The site on this DUF4168 domain-containing protein posed a problem of mixed chemistry. Its largely helical surface set methionines, valines and prolines among glutamines, a histidine, a lysine and a glutamate, so a nanobody had to cover greasy patches while accommodating the polar groups between them. All structures and binding effects described here were computed, and none was measured.

Target sequence: MKKYLLAILFLWVGLNAQEKNDNLIINDLIVLTMPGQMIKSGQIEVSSEQMVRIMEEVQPLMHVNYQAKTNEAFGLEKHVQKLLRQGKSKEDVKAYLDQIAVIKREAIDIKIDAYKAFQAILTPEQWQKYLELSGAKSSQ

Starting nanobody: QVQLQESGGGLVQAGGSLRLSCVASGRLSSDYVMVWFRQAPGKERKFVAAIFDGKAIYAESVKGRFTISRDNAKNTVHLQMNSLKPEDTAVYYCHSYNDLLQEFYWGKGTQVTVSS

Predicted structure:
Amino acid sequence: MKKYLLAILFLWVGLNAQEKNDNLIINDLIVLTMPGQMIKSGQIEVSSEQMVRIMEEVQPLMHVNYQAKTNEAFGLEKHVQKLLRQGKSKEDVKAYLDQIAVIKREAIDIKIDAYKAFQAILTPEQWQKYLELSGAKSSQ
Amino acid sequence: QVQLQESGGGLVQAGGSLRLSCVASGRLSSDYVMVWFRQAPGKERKFVAAIFDGKAIYAESVKGRFTISRDNAKNTVHLQMNSLKPEDTAVYYCHSYNDLLQEFYWGKGTQVTVSS
Repeated sequence: MKKYLLAILFLWVGLNAQEKNDNLIINDLIVLTMPGQMIKSGQIEVSSEQMVRIMEEVQPLMHVNYQAKTNEAFGLEKHVQKLLRQGKSKEDVKAYLDQIAVIKREAIDIKIDAYKAFQAILTPEQWQKYLELSGAKSSQ
Repeated sequence: QVQLQESGGGLVQAGGSLRLSCVASGRLSSDYVMVWFRQAPGKERKFVAAIFDGKAIYAESVKGRFTISRDNAKNTVHLQMNSLKPEDTAVYYCHSYNDLLQEFYWGKGTQVTVSS
């Protein structure tokens, strides 16, 4: 899961170079590997009833609600980028930055809701296995 | 980029049938999960059916009436909808994703209206 930024370094990456050590943003620490891949591979075996609940209760939170919030924030970030390229100051873009912060917090809340919903659908044994697969394999 | 295009929606009387199709433009391999969602006016988007790795799953409200199928060679997914009821009235969305690649796509939707 994830696009790597292998092709380019932005200005701040050049200034503070250590992406993995800088991974203190709570959204990156909420590791929710997409359930479909683990279930498809057989690493976690779930019942038909659990799978329907995942598709009804978890997947829309991420693929509809979370995605809508991240798309909205991205649109505002693109606008800020345009204004900064035009030479605008931090003060000129502050209102946009404040909106982006609110939207990103809402996205984090939705991601947490999806995480807890997924946990609630799984048995303790399945949840333990999920944590081992998602947490133990990630250096994120 | 991949674009999903739904077709086959329309107006049908209760008890009737419709067949929806979703054609992907681009490189959707068999590794993508293909999903149908629907959204009734004023409601949240709800799961209808999914197909991945040759397995299909259905929401309880459509089980036995709807059949999802996939033609990987044509990058097409179908939803055969039989025994339609007025509560099936919604915009039907095709959705596709691959969580390893973090690629998520939505179609623009096709209207299905079931009159009593």

Numbering is sequential along each chain, without an antibody scheme. At the outset, the binder's D31, F52 and D53 met target K40, while its F37, F47 and I57 lay along target M51, M55, E56 and Q59. Binder H95, Y97, F104 and W106 gathered around target H63, and binder D99 touched target M34. Each variant was made from the parent, the best design at that point.

## Variant 1: F104M

The binder's F104, in CDR3, rested against target H63. Replacing it with methionine was predicted to be advantageous, and this variant became the parent. M104 kept H63 and also reached target Q67, perhaps because a flexible chain fitted there better than a rigid ring. The pose shifted too, bringing binder R45 onto target V64 and breaking the salt bridge from binder D31 to target K40.

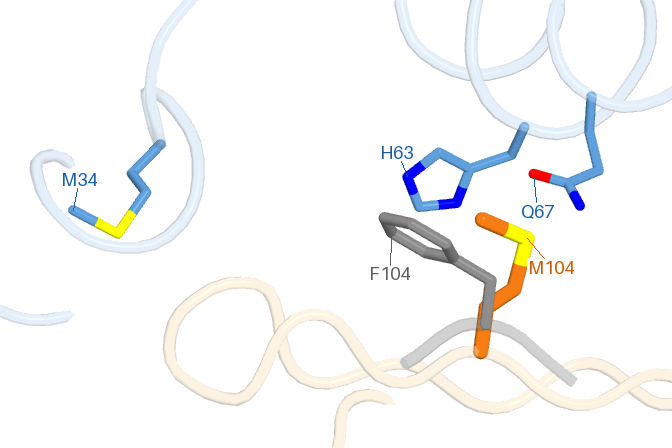
F104M near target M34, H63 and Q67, with the old side chain gray, the new one orange and target residues blue. Dashes in these pictures mark polar contacts in a single prediction; the discussion ignores those that don't recur across predictions.

## Variant 2: Y97T

Threonine replaced the CDR3 tyrosine that lay against target Q59 and H63. The variant ranked far worse and was dropped. T97 only grazed those residues, suggesting that it was too short to stand in for the ring. As the binder moved, it made new contacts elsewhere, but its F37 lost target P60 and its W106 lost packing against target H63.

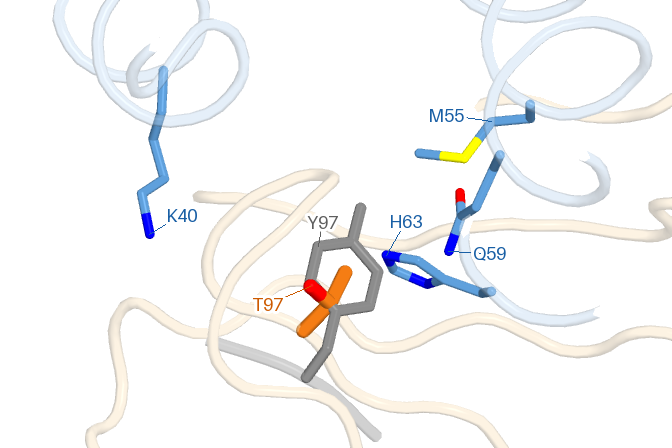
Y97T with target K40, M55, Q59 and H63.

## Variant 3: Y58I

In CDR2, Y58 made only glancing contact with target V52. With isoleucine there the design ranked better, and the replacement was carried forward. I58 was just as marginal to the interface, so although the pose shifted, direct contacts did not explain the gain.

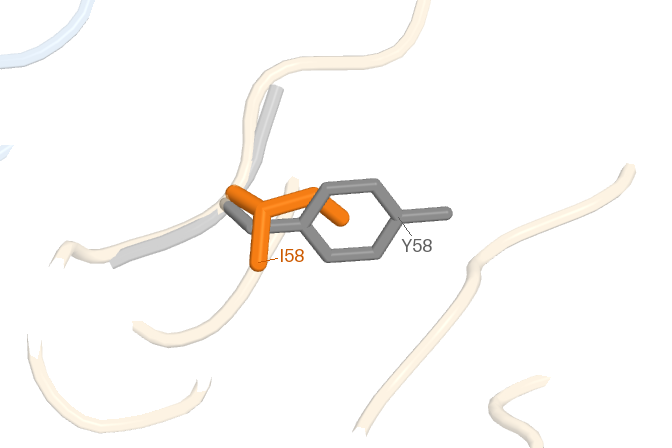
Y58I, with no target residue close enough to be drawn.

## Variant 4: Q102G

The binder's Q102, a CDR3 residue with no consistent target partner, was cut back to glycine. This was predicted to be tolerated, without benefit, and the parent stayed. The pose moved, but glycine found no partner either, suggesting that the side chain had contributed little.

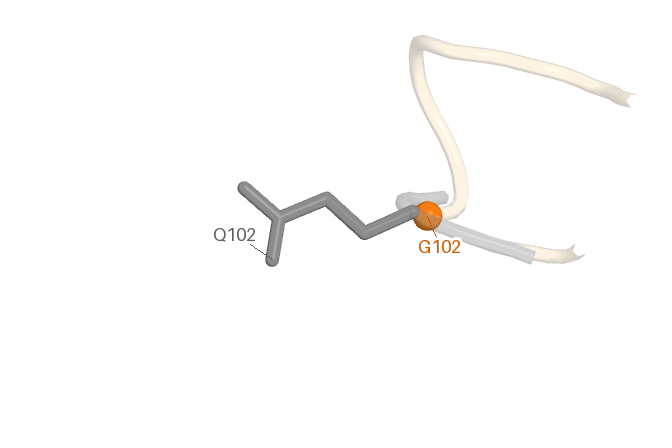
Q102G, with no target residue near enough to show.

## Variant 5: D31Q

Glutamine replaced D31 in CDR1, which by now only brushed target K40. The ranking hardly changed, and aspartate was kept. Q31 also skimmed the lysine in a shifted pose. With the salt bridge already gone, removing the charge probably cost little.

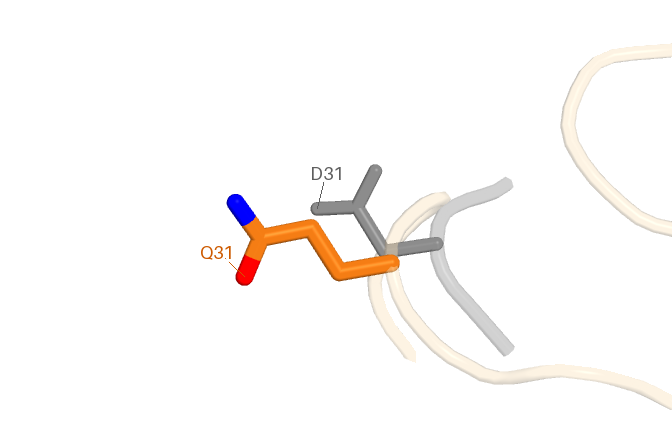
D31Q, with no target residue within drawing range.

## Variant 6: F52D and D99E

The binder's F52, in CDR2, leaned on target K40, while its D99, in CDR3, scarcely reached target G36 and H63. They became aspartate and glutamate, respectively. The pair was predicted to be advantageous and gave the new parent.

In the adjusted pose, D52 kept the packing against K40 and added a salt bridge. E99 lay against target M34 and G36 and hydrogen-bonded to the backbone of target G36 and Q37. A carboxylate complements lysine, and glutamate's extra methylene plausibly brought the backbone within reach. Either replacement, or both, could have supplied the gain.

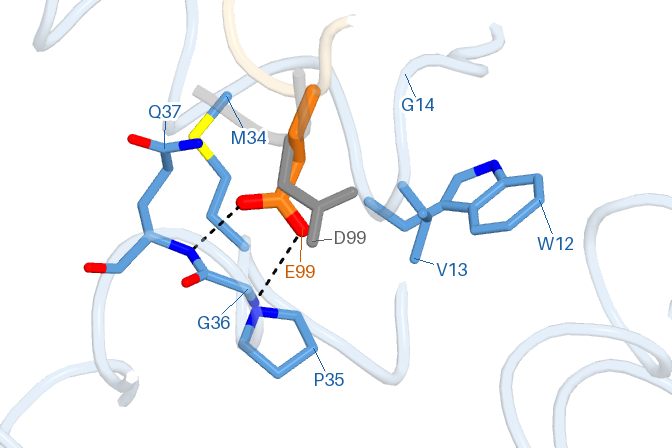
D99E with target residues including M34, P35, G36 and Q37.

## Variant 7: Y97D and M104K

Two charges entered CDR3: aspartate for Y97, which touched target H63, and lysine for M104, which touched target H63 and Q67. This combination ranked worse and was set aside. Both new side chains retained those contacts, although binder F37 came away from target Q59. The cost of partly burying charged groups may have been responsible, but the two effects could not be separated.

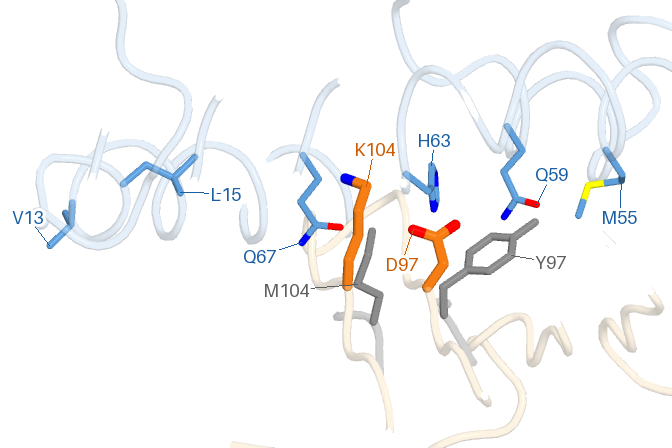
Y97D and M104K with target residues including Q59, H63 and Q67.

## Variant 8: I57L and I58V

In CDR2, I57 covered target M51, V52 and M55, while I58 grazed V52. Changing them to leucine and valine was predicted to be damaging, so both isoleucines stayed. L57 lost M55, V58 remained peripheral, and binder E60 lost its backbone hydrogen bond to target E56. New contacts from binder V35 to target M55 and binder W106 to target H63 apparently did not compensate. Altered branching may have spoiled the fit, though neither replacement was tested alone.

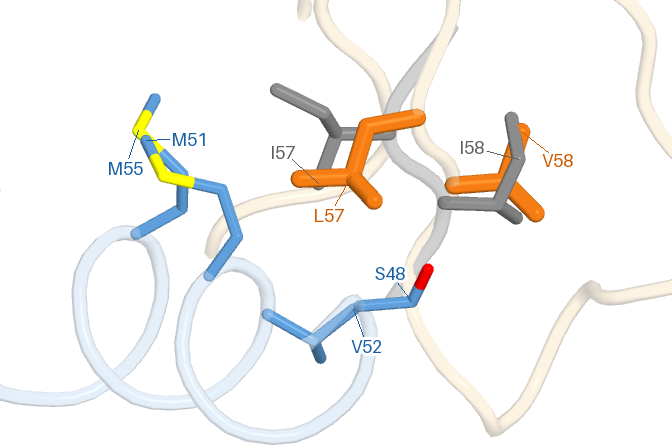
I57L and I58V beside target S48, M51, V52 and M55.

## Variant 9: Y97E

The binder's Y97, whose side chain sat against target H63, became glutamate. The result ranked far worse and was discarded. In a shifted pose, E97 still touched H63 and even hydrogen-bonded to target Q59. The likely lesson was that a charged, flexible chain made a poor substitute for a broad aromatic surface, despite the added bond.

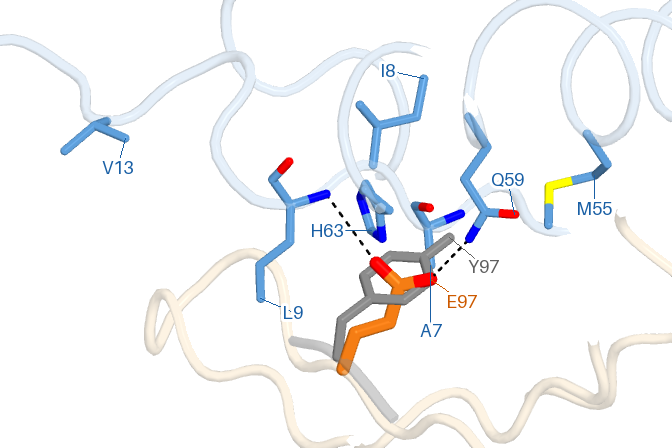
Y97E with target residues including M55, Q59 and H63.

## Variant 10: Q102R

Arginine took the place of binder Q102, which still had no lasting contact with the target. The variant ranked level with the parent and was not adopted. R102 found no steady partner for its charge, and binder F37 lost its contact with target Q59 at no evident cost.

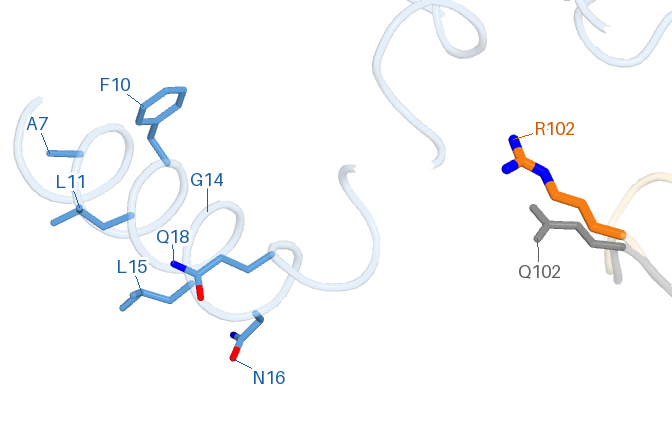
Q102R with target residues including F10, L11, L15 and Q18.

## Variant 11: Q102G

Glycine was tried again at the unengaged binder Q102, now in a parent carrying D52 and E99. It was again predicted to be tolerated, and glutamine remained. G102 made no stable contact, and although binder Y97 picked up target Q59, that brought no clear advantage.

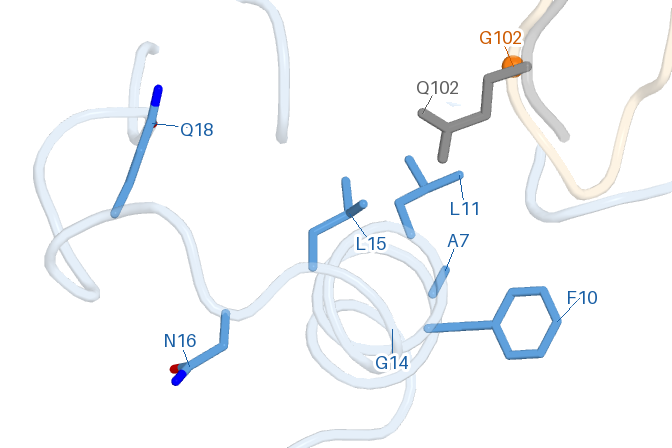
Q102G with target residues including F10, L11, G14 and L15.

## Variant 12: Y97G and E99G

Glycines replaced two CDR3 residues: Y97, which met target H63, and E99, which engaged target M34, G36 and Q37. This was predicted to be severely damaging, and the parent stood. The binder could no longer be placed with confidence, leaving no contacts to interpret. Removing two interacting side chains while loosening the loop was a plausible cause.

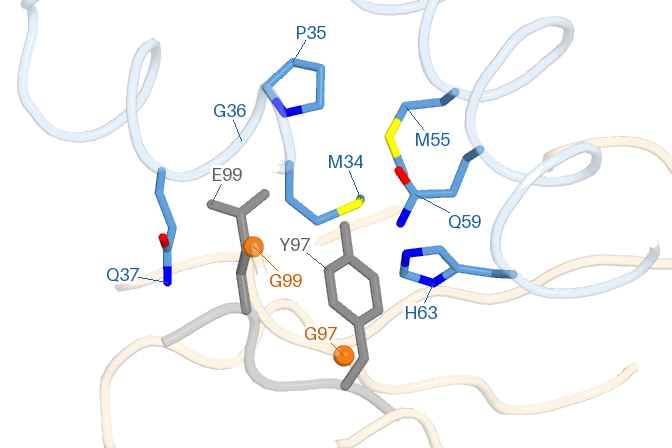
Y97G and E99G with target residues including M34, G36, Q37 and H63.

## Variant 13: D52R and M104R

Binder D52 formed the salt bridge to target K40, and binder M104 lay against target H63 and Q67. With arginine at both positions, the design ranked far worse and was rejected.

R52 hydrogen-bonded to target Q37 but put a positive charge beside K40, which regained its salt bridge to binder D31. R104 kept H63 and bonded to the backbone of target M62, but lost Q67, as did binder W106. Charge repulsion and the disruption around Q67 could each have contributed.

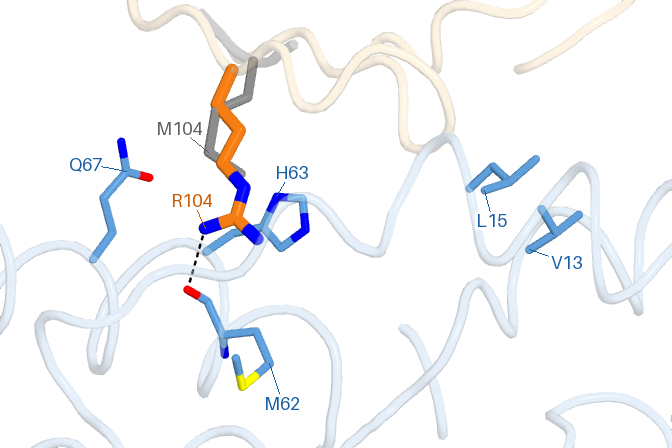
M104R with target residues including M62, H63 and Q67.

## Variant 14: I57Q

Glutamine replaced binder I57 on the hydrophobic patch of target M51, V52 and M55. The replacement was predicted to be tolerated, though it was not carried forward. Q57 preserved all three contacts, perhaps through its methylenes, suggesting that covering this patch mattered more than being strictly nonpolar.

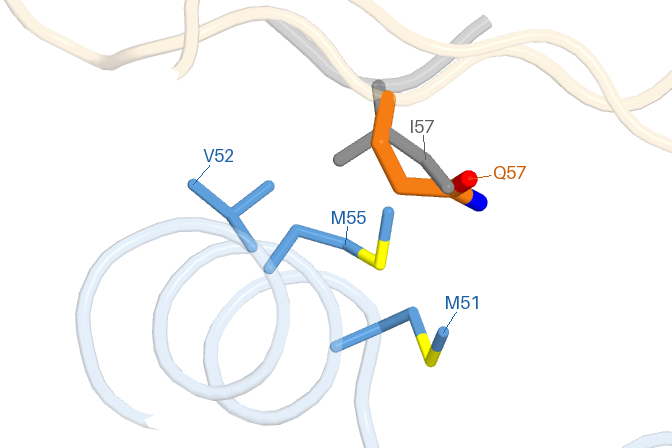
I57Q beside target M51, V52 and M55.

## Variant 15: A59Y

The small A59 of CDR2, lightly touching target V52 and E56, was enlarged to tyrosine. This variant ranked far worse, so alanine stayed. Y59 settled against E56, but the neighbouring binder E60 lost its backbone hydrogen bond to that residue. The bulky ring probably obstructed the close approach that the bond required.

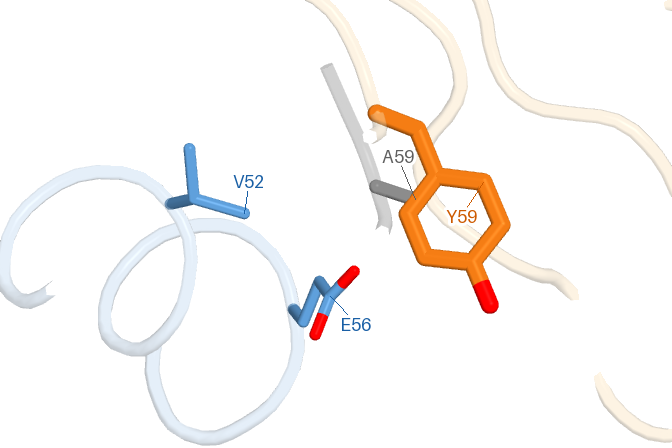
A59Y beside target V52 and E56.

## Variant 16: E103T

Threonine was put in place of E103, a CDR3 residue lacking any persistent target contact. The ranking was essentially unchanged, and the parent was retained. T103 was equally unengaged, so the charge here seemed to matter little.

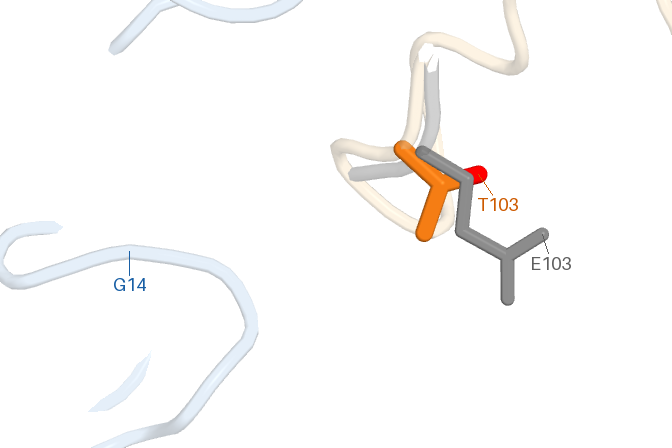
E103T with target G14.

## Variant 17: L100I

The binder's L100, in CDR3, rested on target M34 and Q37. Its isomer isoleucine was predicted to be tolerated but offered no gain, and leucine was kept. I100 held Q37 and let go of M34, a loss perhaps softened because binder E99 also covered that methionine.

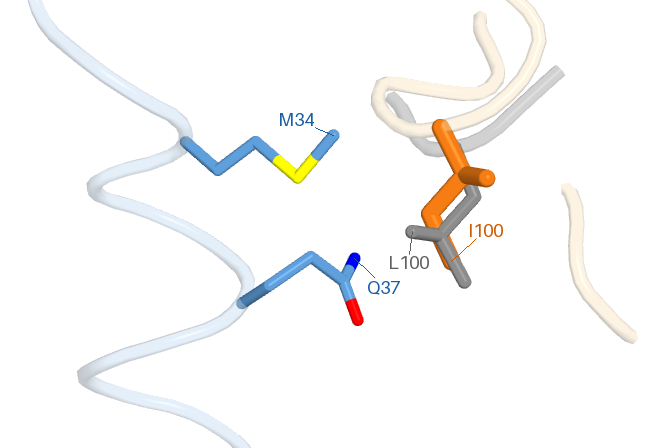
L100I beside target M34 and Q37.

## Variant 18: Y97N and N98P

In CDR3, asparagine replaced Y97, the partner of target H63, and proline replaced N98, which had no regular target contact. The pair ranked far worse and was not kept. No reliable pose emerged. Losing the ring fitted the earlier results at position 97, although proline may also have distorted the loop.

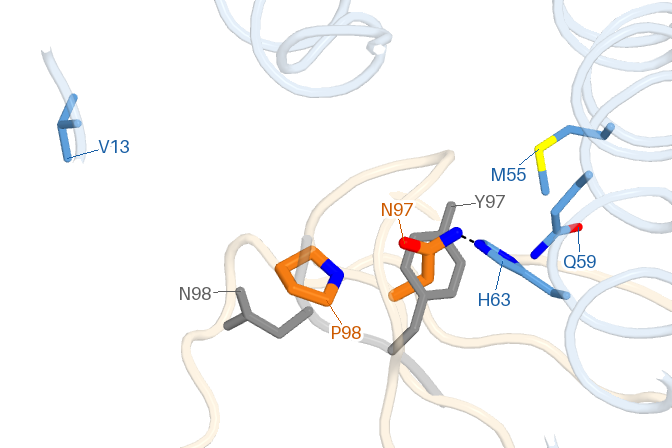
Y97N and N98P with target V13, M55, Q59 and H63.

## The final design

The best design was variant 6, which carried F52D, Y58I, D99E and F104M. It ranked far better than the starting nanobody, and its interface was predicted with confidence.

Final sequence: QVQLQESGGGLVQAGGSLRLSCVASGRLSSDYVMVWFRQAPGKERKFVAAIDDGKAIIAESVKGRFTISRDNAKNTVHLQMNSLKPEDTAVYYCHSYNELLQEMYWGKGTQVTVSS

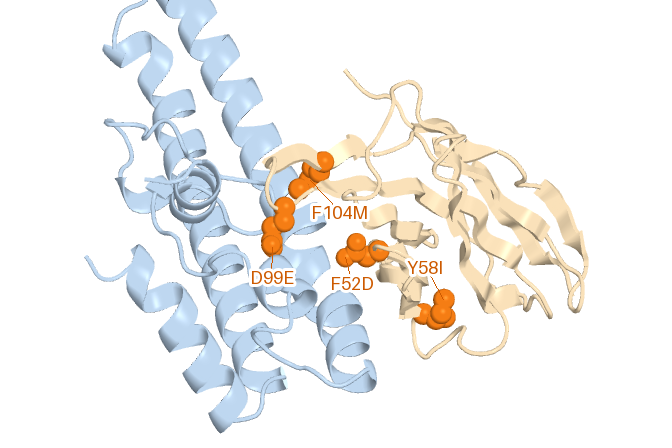
The whole final complex, with the target pale blue, the binder pale orange and side chains that differ from the start as orange spheres.

The predictions favored a binder that surrounded target H63 with uncharged side chains: its own H95, Y97 and M104, with W106 alongside on target V64 and Q67. The case for tyrosine at 97 was strongest, since every variant lacking it ranked worse or far worse. Acidic residues were favored as a pair, binder D52 facing target K40 and binder E99 reaching the backbone of target G36 and Q37.

Along the target's M51 to E56 stretch, isoleucine or glutamine served at binder position 57, isoleucine beat tyrosine at 58, and a small alanine suited 59. Framework F37, R45, F47 and E60 extended the modelled interface but were never varied, while binder positions 31, 100, 102 and 103 accepted the replacements tried. The predictions argued against smaller polar residues at 97 and bulk at 59 and, less firmly because those replacements came in pairs, against positive charge at 52 or 104.